The surface covered by the binder spanned a helix, several strands and the loops around them, mixing nonpolar side chains with acidic ones. It belongs to a bacterial protein containing a HicB-like antitoxin domain, and the binder was an 81-residue miniprotein. All structures and outcomes here came from prediction, and binding was never measured.

Target sequence: MHYPIIIEWGDERTATGIQIPDIPGAVTAGDTFEEAYDAAIEIAQILLQQMETHGLDIPVPTSVSEHRGNPEFSGKGWGMLTI

Starting binder sequence: ESLEELLEELKKARGKDPKEAYALVERVMDVLYEEGFPVLAPILERGFRYFEKKKFNGERVIEALKEFVQLALKIKEKDEQ

This is the structural model for those sequences.
Amino acid sequence: MHYPIIIEWGDERTATGIQIPDIPGAVTAGDTFEEAYDAAIEIAQILLQQMETHGLDIPVPTSVSEHRGNPEFSGKGWGMLTI
Amino acid sequence: ESLEELLEELKKARGKDPKEAYALVERVMDVLYEEGFPVLAPILERGFRYFEKKKFNGERVIEALKEFVQLALKIKEKDEQ
């Protein structure tokens, strides 16, 4: 499954943040993009597994284009997360 | 404190005070453990070490916490069926 991610780039003093808008509560960070991306994969897998195990619907991935008009996410980086 | 009471408090939080937002992270984590959600709580714990360093917008933190509590409530309702 391919979920869009929102990237807030960090620097030497701030962590890089990643949010997966389609997955409830999926916000994480890391000292590097690679660390934040790996954390995002892990928390997404945990959250989706919990939803499936308890009989909840798995969120359907949206596309980046569906979010570009949202002013809350204006000026952010975008990527994709495959799990 | 119950998940339902915590959600109502989160709905009232403004998120403009970072100290309020960070305190709520700890409270949600504690309640998740107490209510029997030991898998969800570590996700918050992992991110907590970076919230202060990342300087997350308090409103975004509050919104994420609401989503965690709502997910826990959905699981609780499903388990009671």
């Amino acid at each position: 499954m391919h979920y869009p991610i929102i990237i807030e780039w960090g620097d030497e003093r701030t962590a890089t943040g990643i949010q997966i808008p389609d997955i409830p509560g999926a916000v994480t960070a890391g000292d590097t993009f690679e660390e934040a991306y790996d954390a995002a994969i892990e928390i997404a897998q945990i959250l989706l597994q919990q939803m499936e195990t308890h009989g909840l619907d798995i969120p359907v991935p949206t596309s980046v284009s569906e979010h570009r008009g949202n002013p809350e996410f204006s000026g952010k980086g975008w990527g994709m997360l495959t799990i | 404190e119950s998940l339902e009471e915590l959600l109502e408090e989160l709905k009232k939080a403004r998120g403009k005070d970072p100290k309020e937002a960070y305190a709520l992270v700890e409270r949600v984590m504690d309640v998740l453990y107490e209510e029997g959600f030991p898998v969800l709580a570590p996700i918050l714990e992992r991110g907590f070490r970076y919230f202060e360093k990342k300087k997350f917008n308090g409103e975004r933190v509050i919104e994420a916490l609401k989503e965690f509590v709502q997910l826990a409530l959905k699981i609780k309702e499903k388990d009671e069926q």

At the start, the binder's helix 3 lay against target A39, I43, I46, L47 and Q50, and the loop after it reached the target's strands. Helix 4 ran past target P24 and G25 toward M51, H54 and L56. Mutations always refer to the binder, and each variant was built on the running best and compared with it.

R46H+I75V was predicted to be strongly deleterious. In helix 3, binder R46 had rested on target A39 and formed a salt bridge with E42, whereas histidine only packed against target I43. In helix 4, valine kept the contact that I75 had made with target H54. A shorter, mostly uncharged histidine is a poor partner for glutamate, which may explain the drop, but the two mutations were not separated.

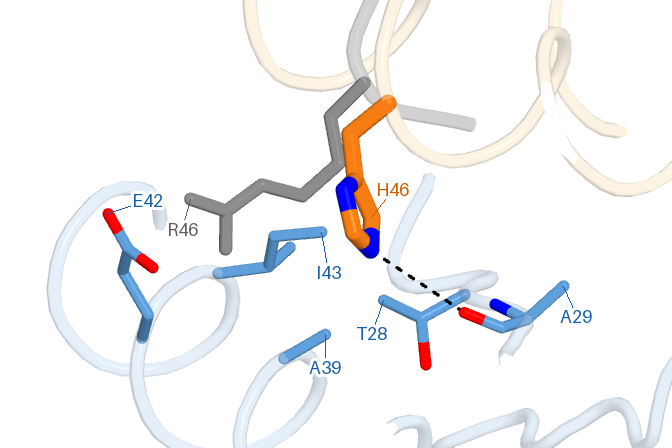
R46H is shown near target A39, E42 and I43, with the old side chain gray, the new one orange and target residues blue. In every panel, a dashed line is a polar contact in that particular model; the discussion ignores those that don't recur across predictions.

K54M ranked better and became the running best. This loop lysine had touched target A15 and hydrogen-bonded to the backbone of E8 and A15. Methionine gave up those bonds and packed against target E8, A15, G17 and A29. Alongside it, binder K53 gained a backbone hydrogen bond to target A15, although binder R60 lost its bond to Q19. Small residues such as alanine and glycine leave a shallow surface that a flexible, nonpolar side chain may cover well.

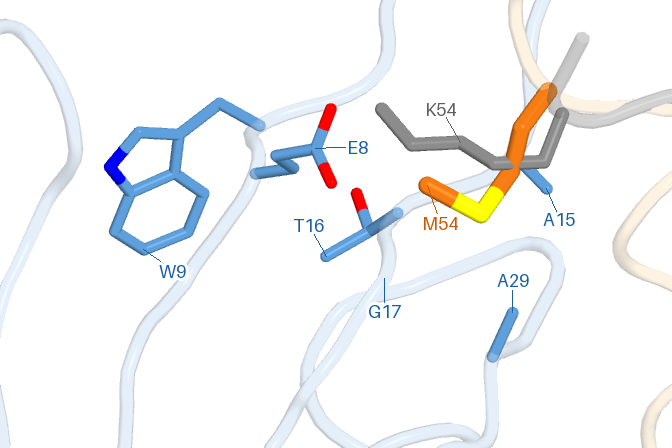
K54M is shown with target E8, A15, G17 and A29.

With L40N, predicted affinity fell sharply. The helix 3 leucine had only grazed target L47. Asparagine added a hydrogen bond to target Q50, but neighboring binder V39 lost its packing on that same residue. An exposed hydrogen bond competes with water, so it may have been poor compensation for disturbed nonpolar packing.

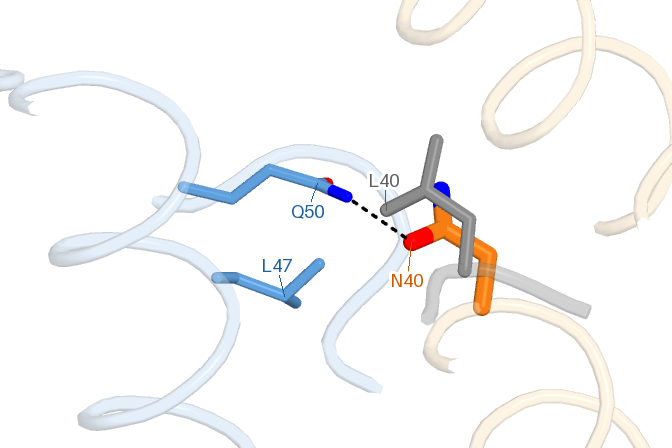
L40N is shown beside target L47 and Q50.

E63K was predicted to be beneficial and was carried forward. The helix 4 glutamate had made no lasting contact with the target, while lysine lay against target E72 and formed a salt bridge with it. Reversing the charge near an acidic loop probably turned an idle position into an attractive one.

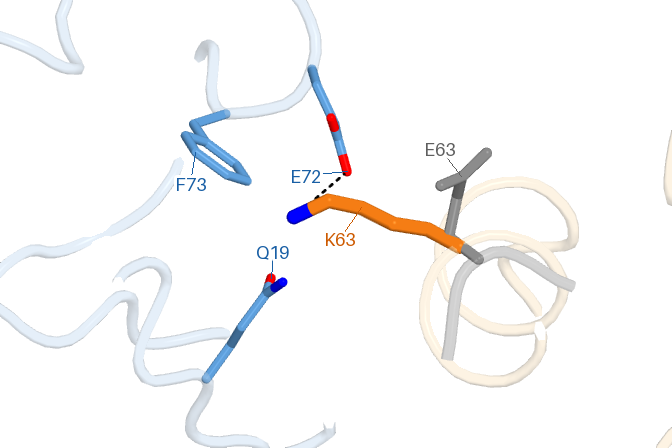
E63K is shown with target Q19, E72 and F73.

D79T ranked lower. Near the end of helix 4, aspartate had hydrogen-bonded to target H54, and threonine hardly reached that residue. Its hydroxyl apparently could not stand in for a well-placed carboxylate.

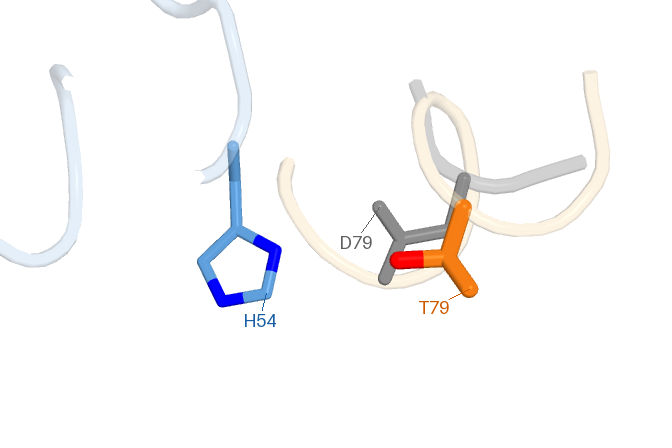
D79T is shown next to target H54.

Predicted affinity also decreased with L71H. Both side chains packed against target M51 from helix 4, but a polar ring is probably a poorer match for methionine than leucine is. The effects spread, too: binder I75 gained contact with target Q50, while binder I43 lost contact with target I43 and binder Y50 lost its hydrogen bond to target E35.

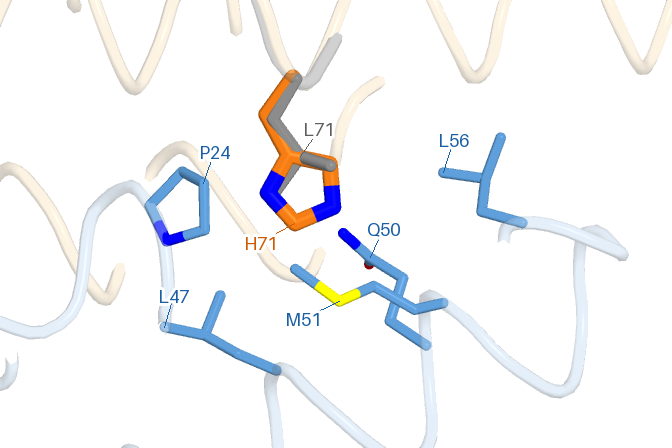
L71H is shown among target L47, Q50, M51 and L56.

M54A+D79E ranked worse. Of methionine's contacts with target E8, A15 and G17, alanine kept only A15. Glutamate preserved the charge at binder position 79 but lost the hydrogen bond to target H54, suggesting that length matters there as well. Binder Y50, F51 and K63 each lost a contact too. Either mutation could have caused the decline.

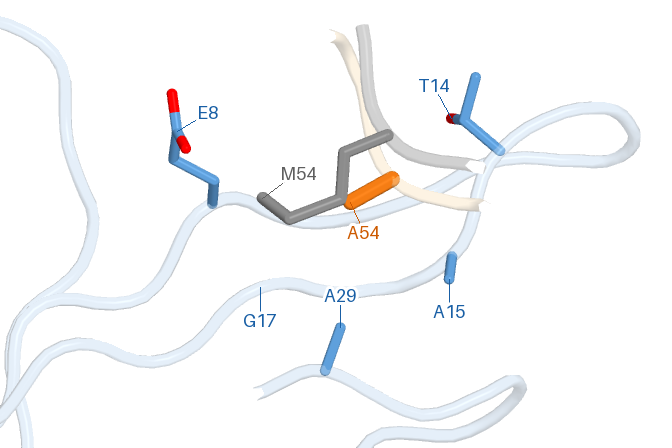
M54A is shown with target E8, A15, G17 and A29.

I75L was predicted to be deleterious. Leucine kept isoleucine's packing on target H54 and added target L56, so the contacts do not explain the result. Touching more of the target did not guarantee a better design.

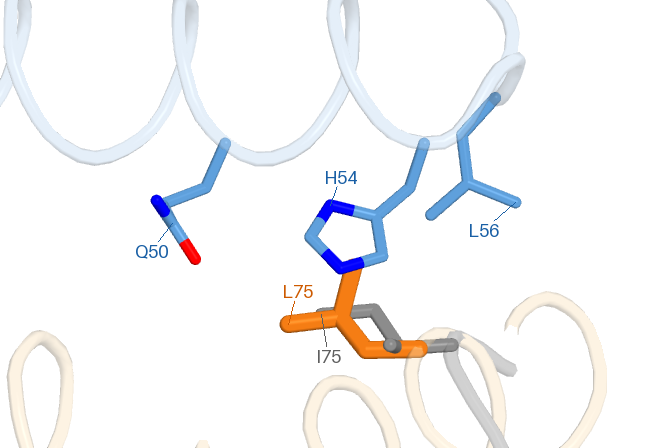
I75L is shown near target Q50, H54 and L56.

For Y50V, predicted affinity was lower. The helix 3 tyrosine had covered target A29 and G30 and hydrogen-bonded to E35, whereas valine touched only A29. The position seemed to need a side chain long enough to cross this patch and bring a polar tip to the acidic residues beyond it.

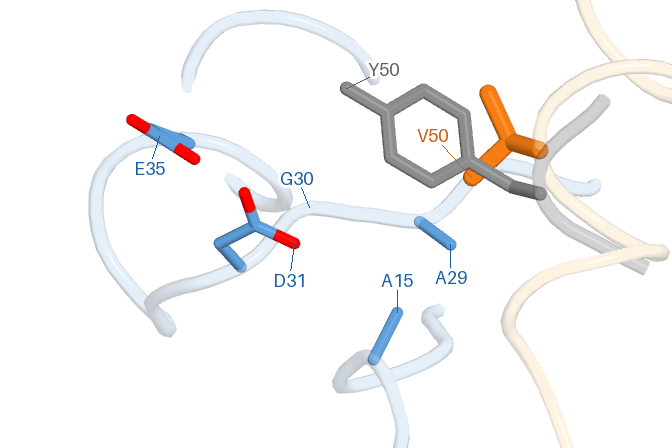
Y50V is shown with target A29, G30, D31 and E35.

F68V+L71Y ranked far worse. In helix 4, phenylalanine had lain on target G25, which the smaller valine scarcely touched. Tyrosine at binder position 71 kept target M51, added L56 and hydrogen-bonded to the backbone of L47 and M51, while binder Y50 lost its bond to target E35. Uncovering the glycine or crowding in a larger ring may each have been costly.

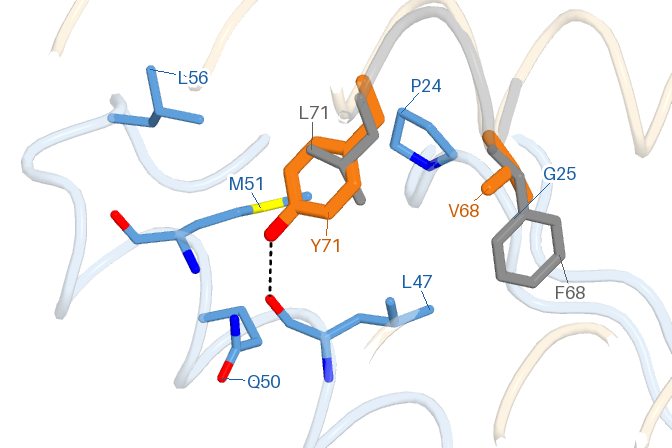
F68V and L71Y are shown with target G25, L47, M51 and L56.

I43L+Y50R increased predicted affinity, and both mutations entered the running best. In helix 3, leucine kept target I46 and L47 but let go of target I43. Arginine covered target A29 and G30 as tyrosine had, and exchanged the hydrogen bond to E35 for a salt bridge with D31. Binder L40, R46 and F48 also gained packing, on target Q50, I43 and V27 respectively. Arginine's reach and charge plausibly suit this acidic edge, though its share of the gain was not isolated.

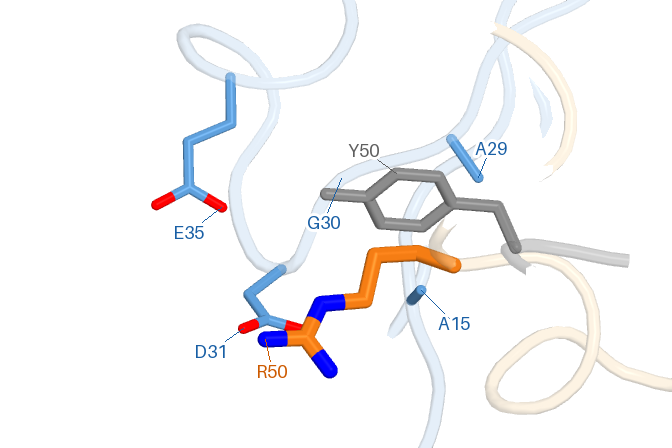
Y50R is shown with target A29, G30, D31 and E35.

F51W was predicted to be neutral and was not kept. The helix 3 phenylalanine had stretched across target V27, T28 and A29. Tryptophan packed only on V27, but also hydrogen-bonded to its backbone. Binder L43 and R60 gained packing while L40 and R46 lost some, so the changes may have roughly canceled.

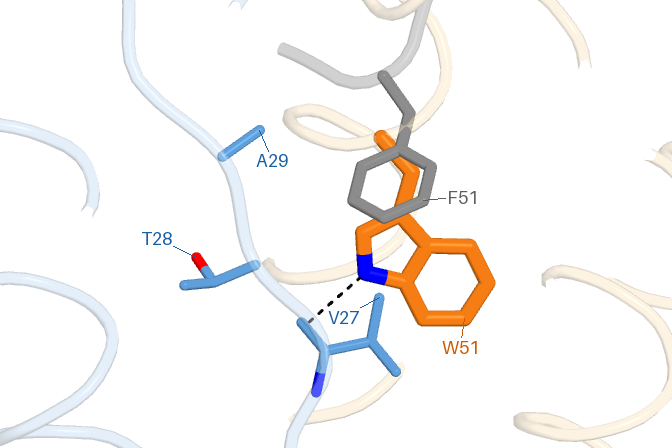
F51W is shown against target V27, T28 and A29.

K12R+A64V ranked lower. Binder position 12, in helix 1, made no steady target contact with either side chain. In helix 4, valine touched target V27 just as alanine had. Meanwhile, binder L40 lost target Q50, and binder R46 lost target A39 and I43. The added bulk may have shifted the binder without finding a new partner, although an indirect effect of K12R cannot be excluded.

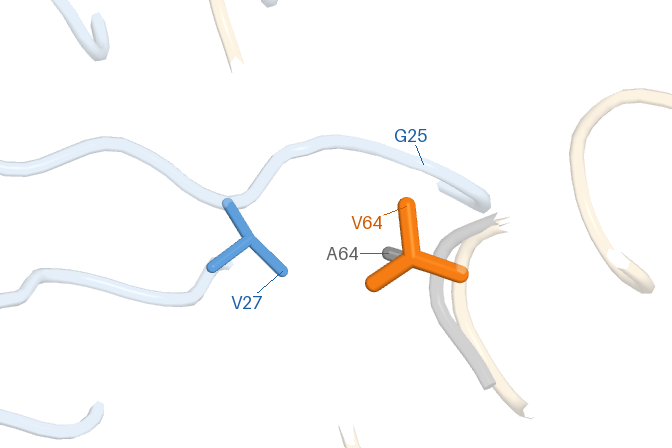
A64V is shown beside target G25 and V27.

F51W+A64V was predicted to be beneficial and became the running best. Tryptophan packed on target V27 and T28, giving up A29, and valine now reached target G25 as well as V27. Binder L43 regained target I43, and binder R50 gained packing on target A39 and a salt bridge with E42, though binder L40 and R46 again lost packing. Neither mutation had helped in its earlier variant. Since both residues met target V27, the two larger side chains may have fitted this strand best as a pair.

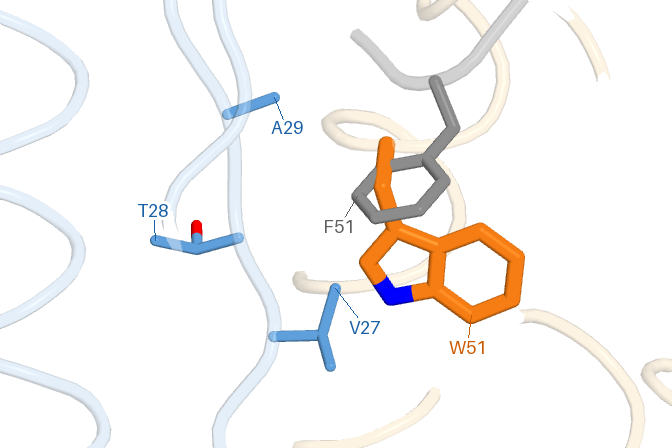
F51W, from the variant that also carried A64V, is shown with target V27, T28 and A29.

G47Q caused a large decrease in predicted affinity. The helix 3 glycine had made no steady target contact, while glutamine hydrogen-bonded to target T28 and packed on target I43. Binder W51, K53 and M54 gained contacts too, but binder R60 lost its packing on target Q19 and V27, and K63 its packing on E72. Glycine probably allowed a close approach, and the larger side chain may have wedged the binder into a poorer position.

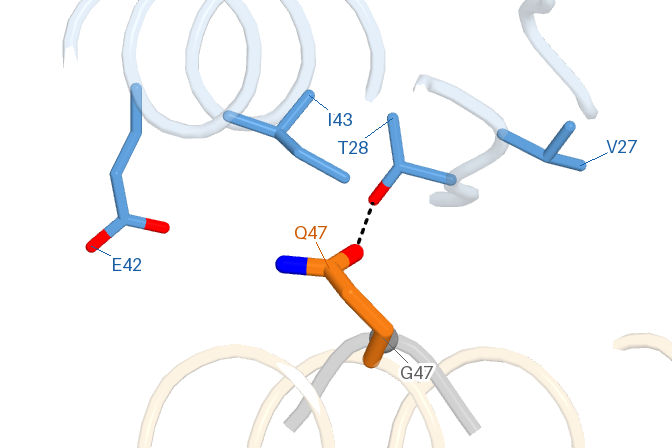
G47Q is shown among target V27, T28, E42 and I43.

R46K ranked about the same, leaving the running best unchanged. By this stage, binder R46 only brushed target E42 and I46. Lysine restored a salt bridge with E42, but it may have added little because binder R50 already paired with that glutamate in the running best.

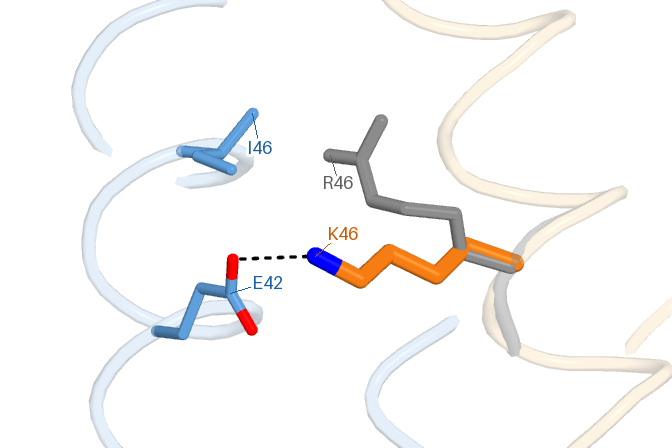
R46K is shown near target E42 and I46.

R60K+E67Q was predicted to be strongly deleterious. In helix 4, lysine kept arginine's salt bridge with target E8 but lost its packing on Q19 and V27. Glutamine, like glutamate, packed on target P24 and hydrogen-bonded to the backbone of G25. Among several shifts elsewhere, binder R50 lost its salt bridge with target E42 and binder W51 its packing on V27. Arginine's broad, flat tip may have mattered beyond its charge, but removing the charge at binder position 67 could also have contributed.

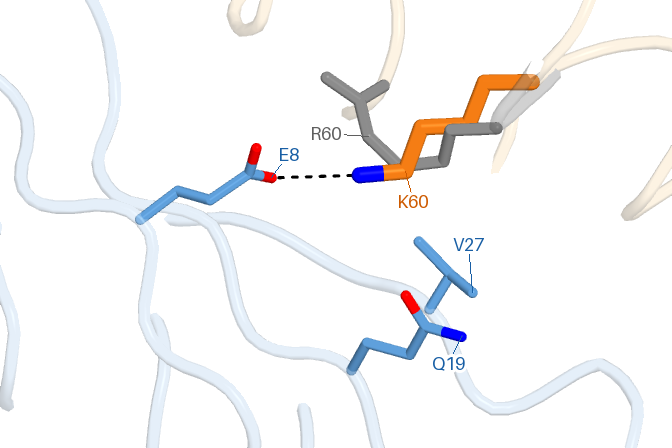
R60K is shown with target E8, Q19 and V27.

The best design overall carried I43L+Y50R+F51W+K54M+E63K+A64V. It ranked far better than the start, and its interface was predicted with confidence.

Final binder sequence: ESLEELLEELKKARGKDPKEAYALVERVMDVLYEEGFPVLAPLLERGFRRWEKMKFNGERVIKVLKEFVQLALKIKEKDEQ

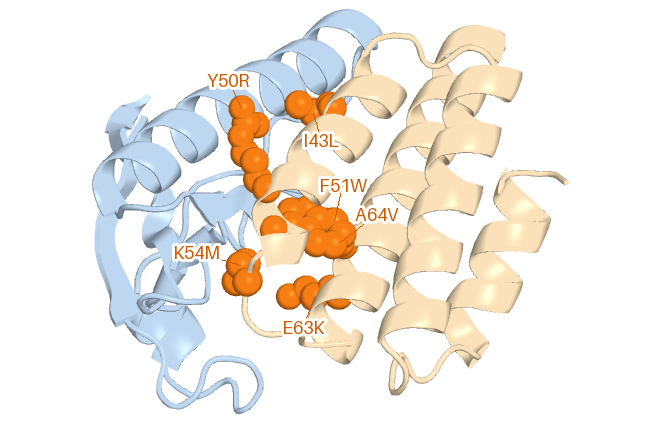
The final complex is shown with the target pale blue, the binder pale orange and the side chains that differ from the start as orange spheres.

For this target, the predictions favored nonpolar coverage of the strands and adjoining loops, using binder M54 over target A15, G17 and A29, the W51 and V64 pair around target V27, and F68 over target G25. Against the target's helix they favored aliphatic side chains, with binder L43 on target I43, I46 and L47, L71 on M51, and I75 on H54, where binder D79 added a hydrogen bond. The acidic residues were best met by long, positive side chains: binder R50 at target E42, R60 at E8 and K63 at E72.

The predictions disfavored short side chains at binder position 50, polar replacements at 40 and 71, and a bulky residue in place of glycine 47. Even conservative swaps at 75 and 79 ranked lower, as did the paired mutations that altered R60 and E67 or shrank F68. A new hydrogen bond was a poor guide to predicted affinity when the surrounding packing suffered.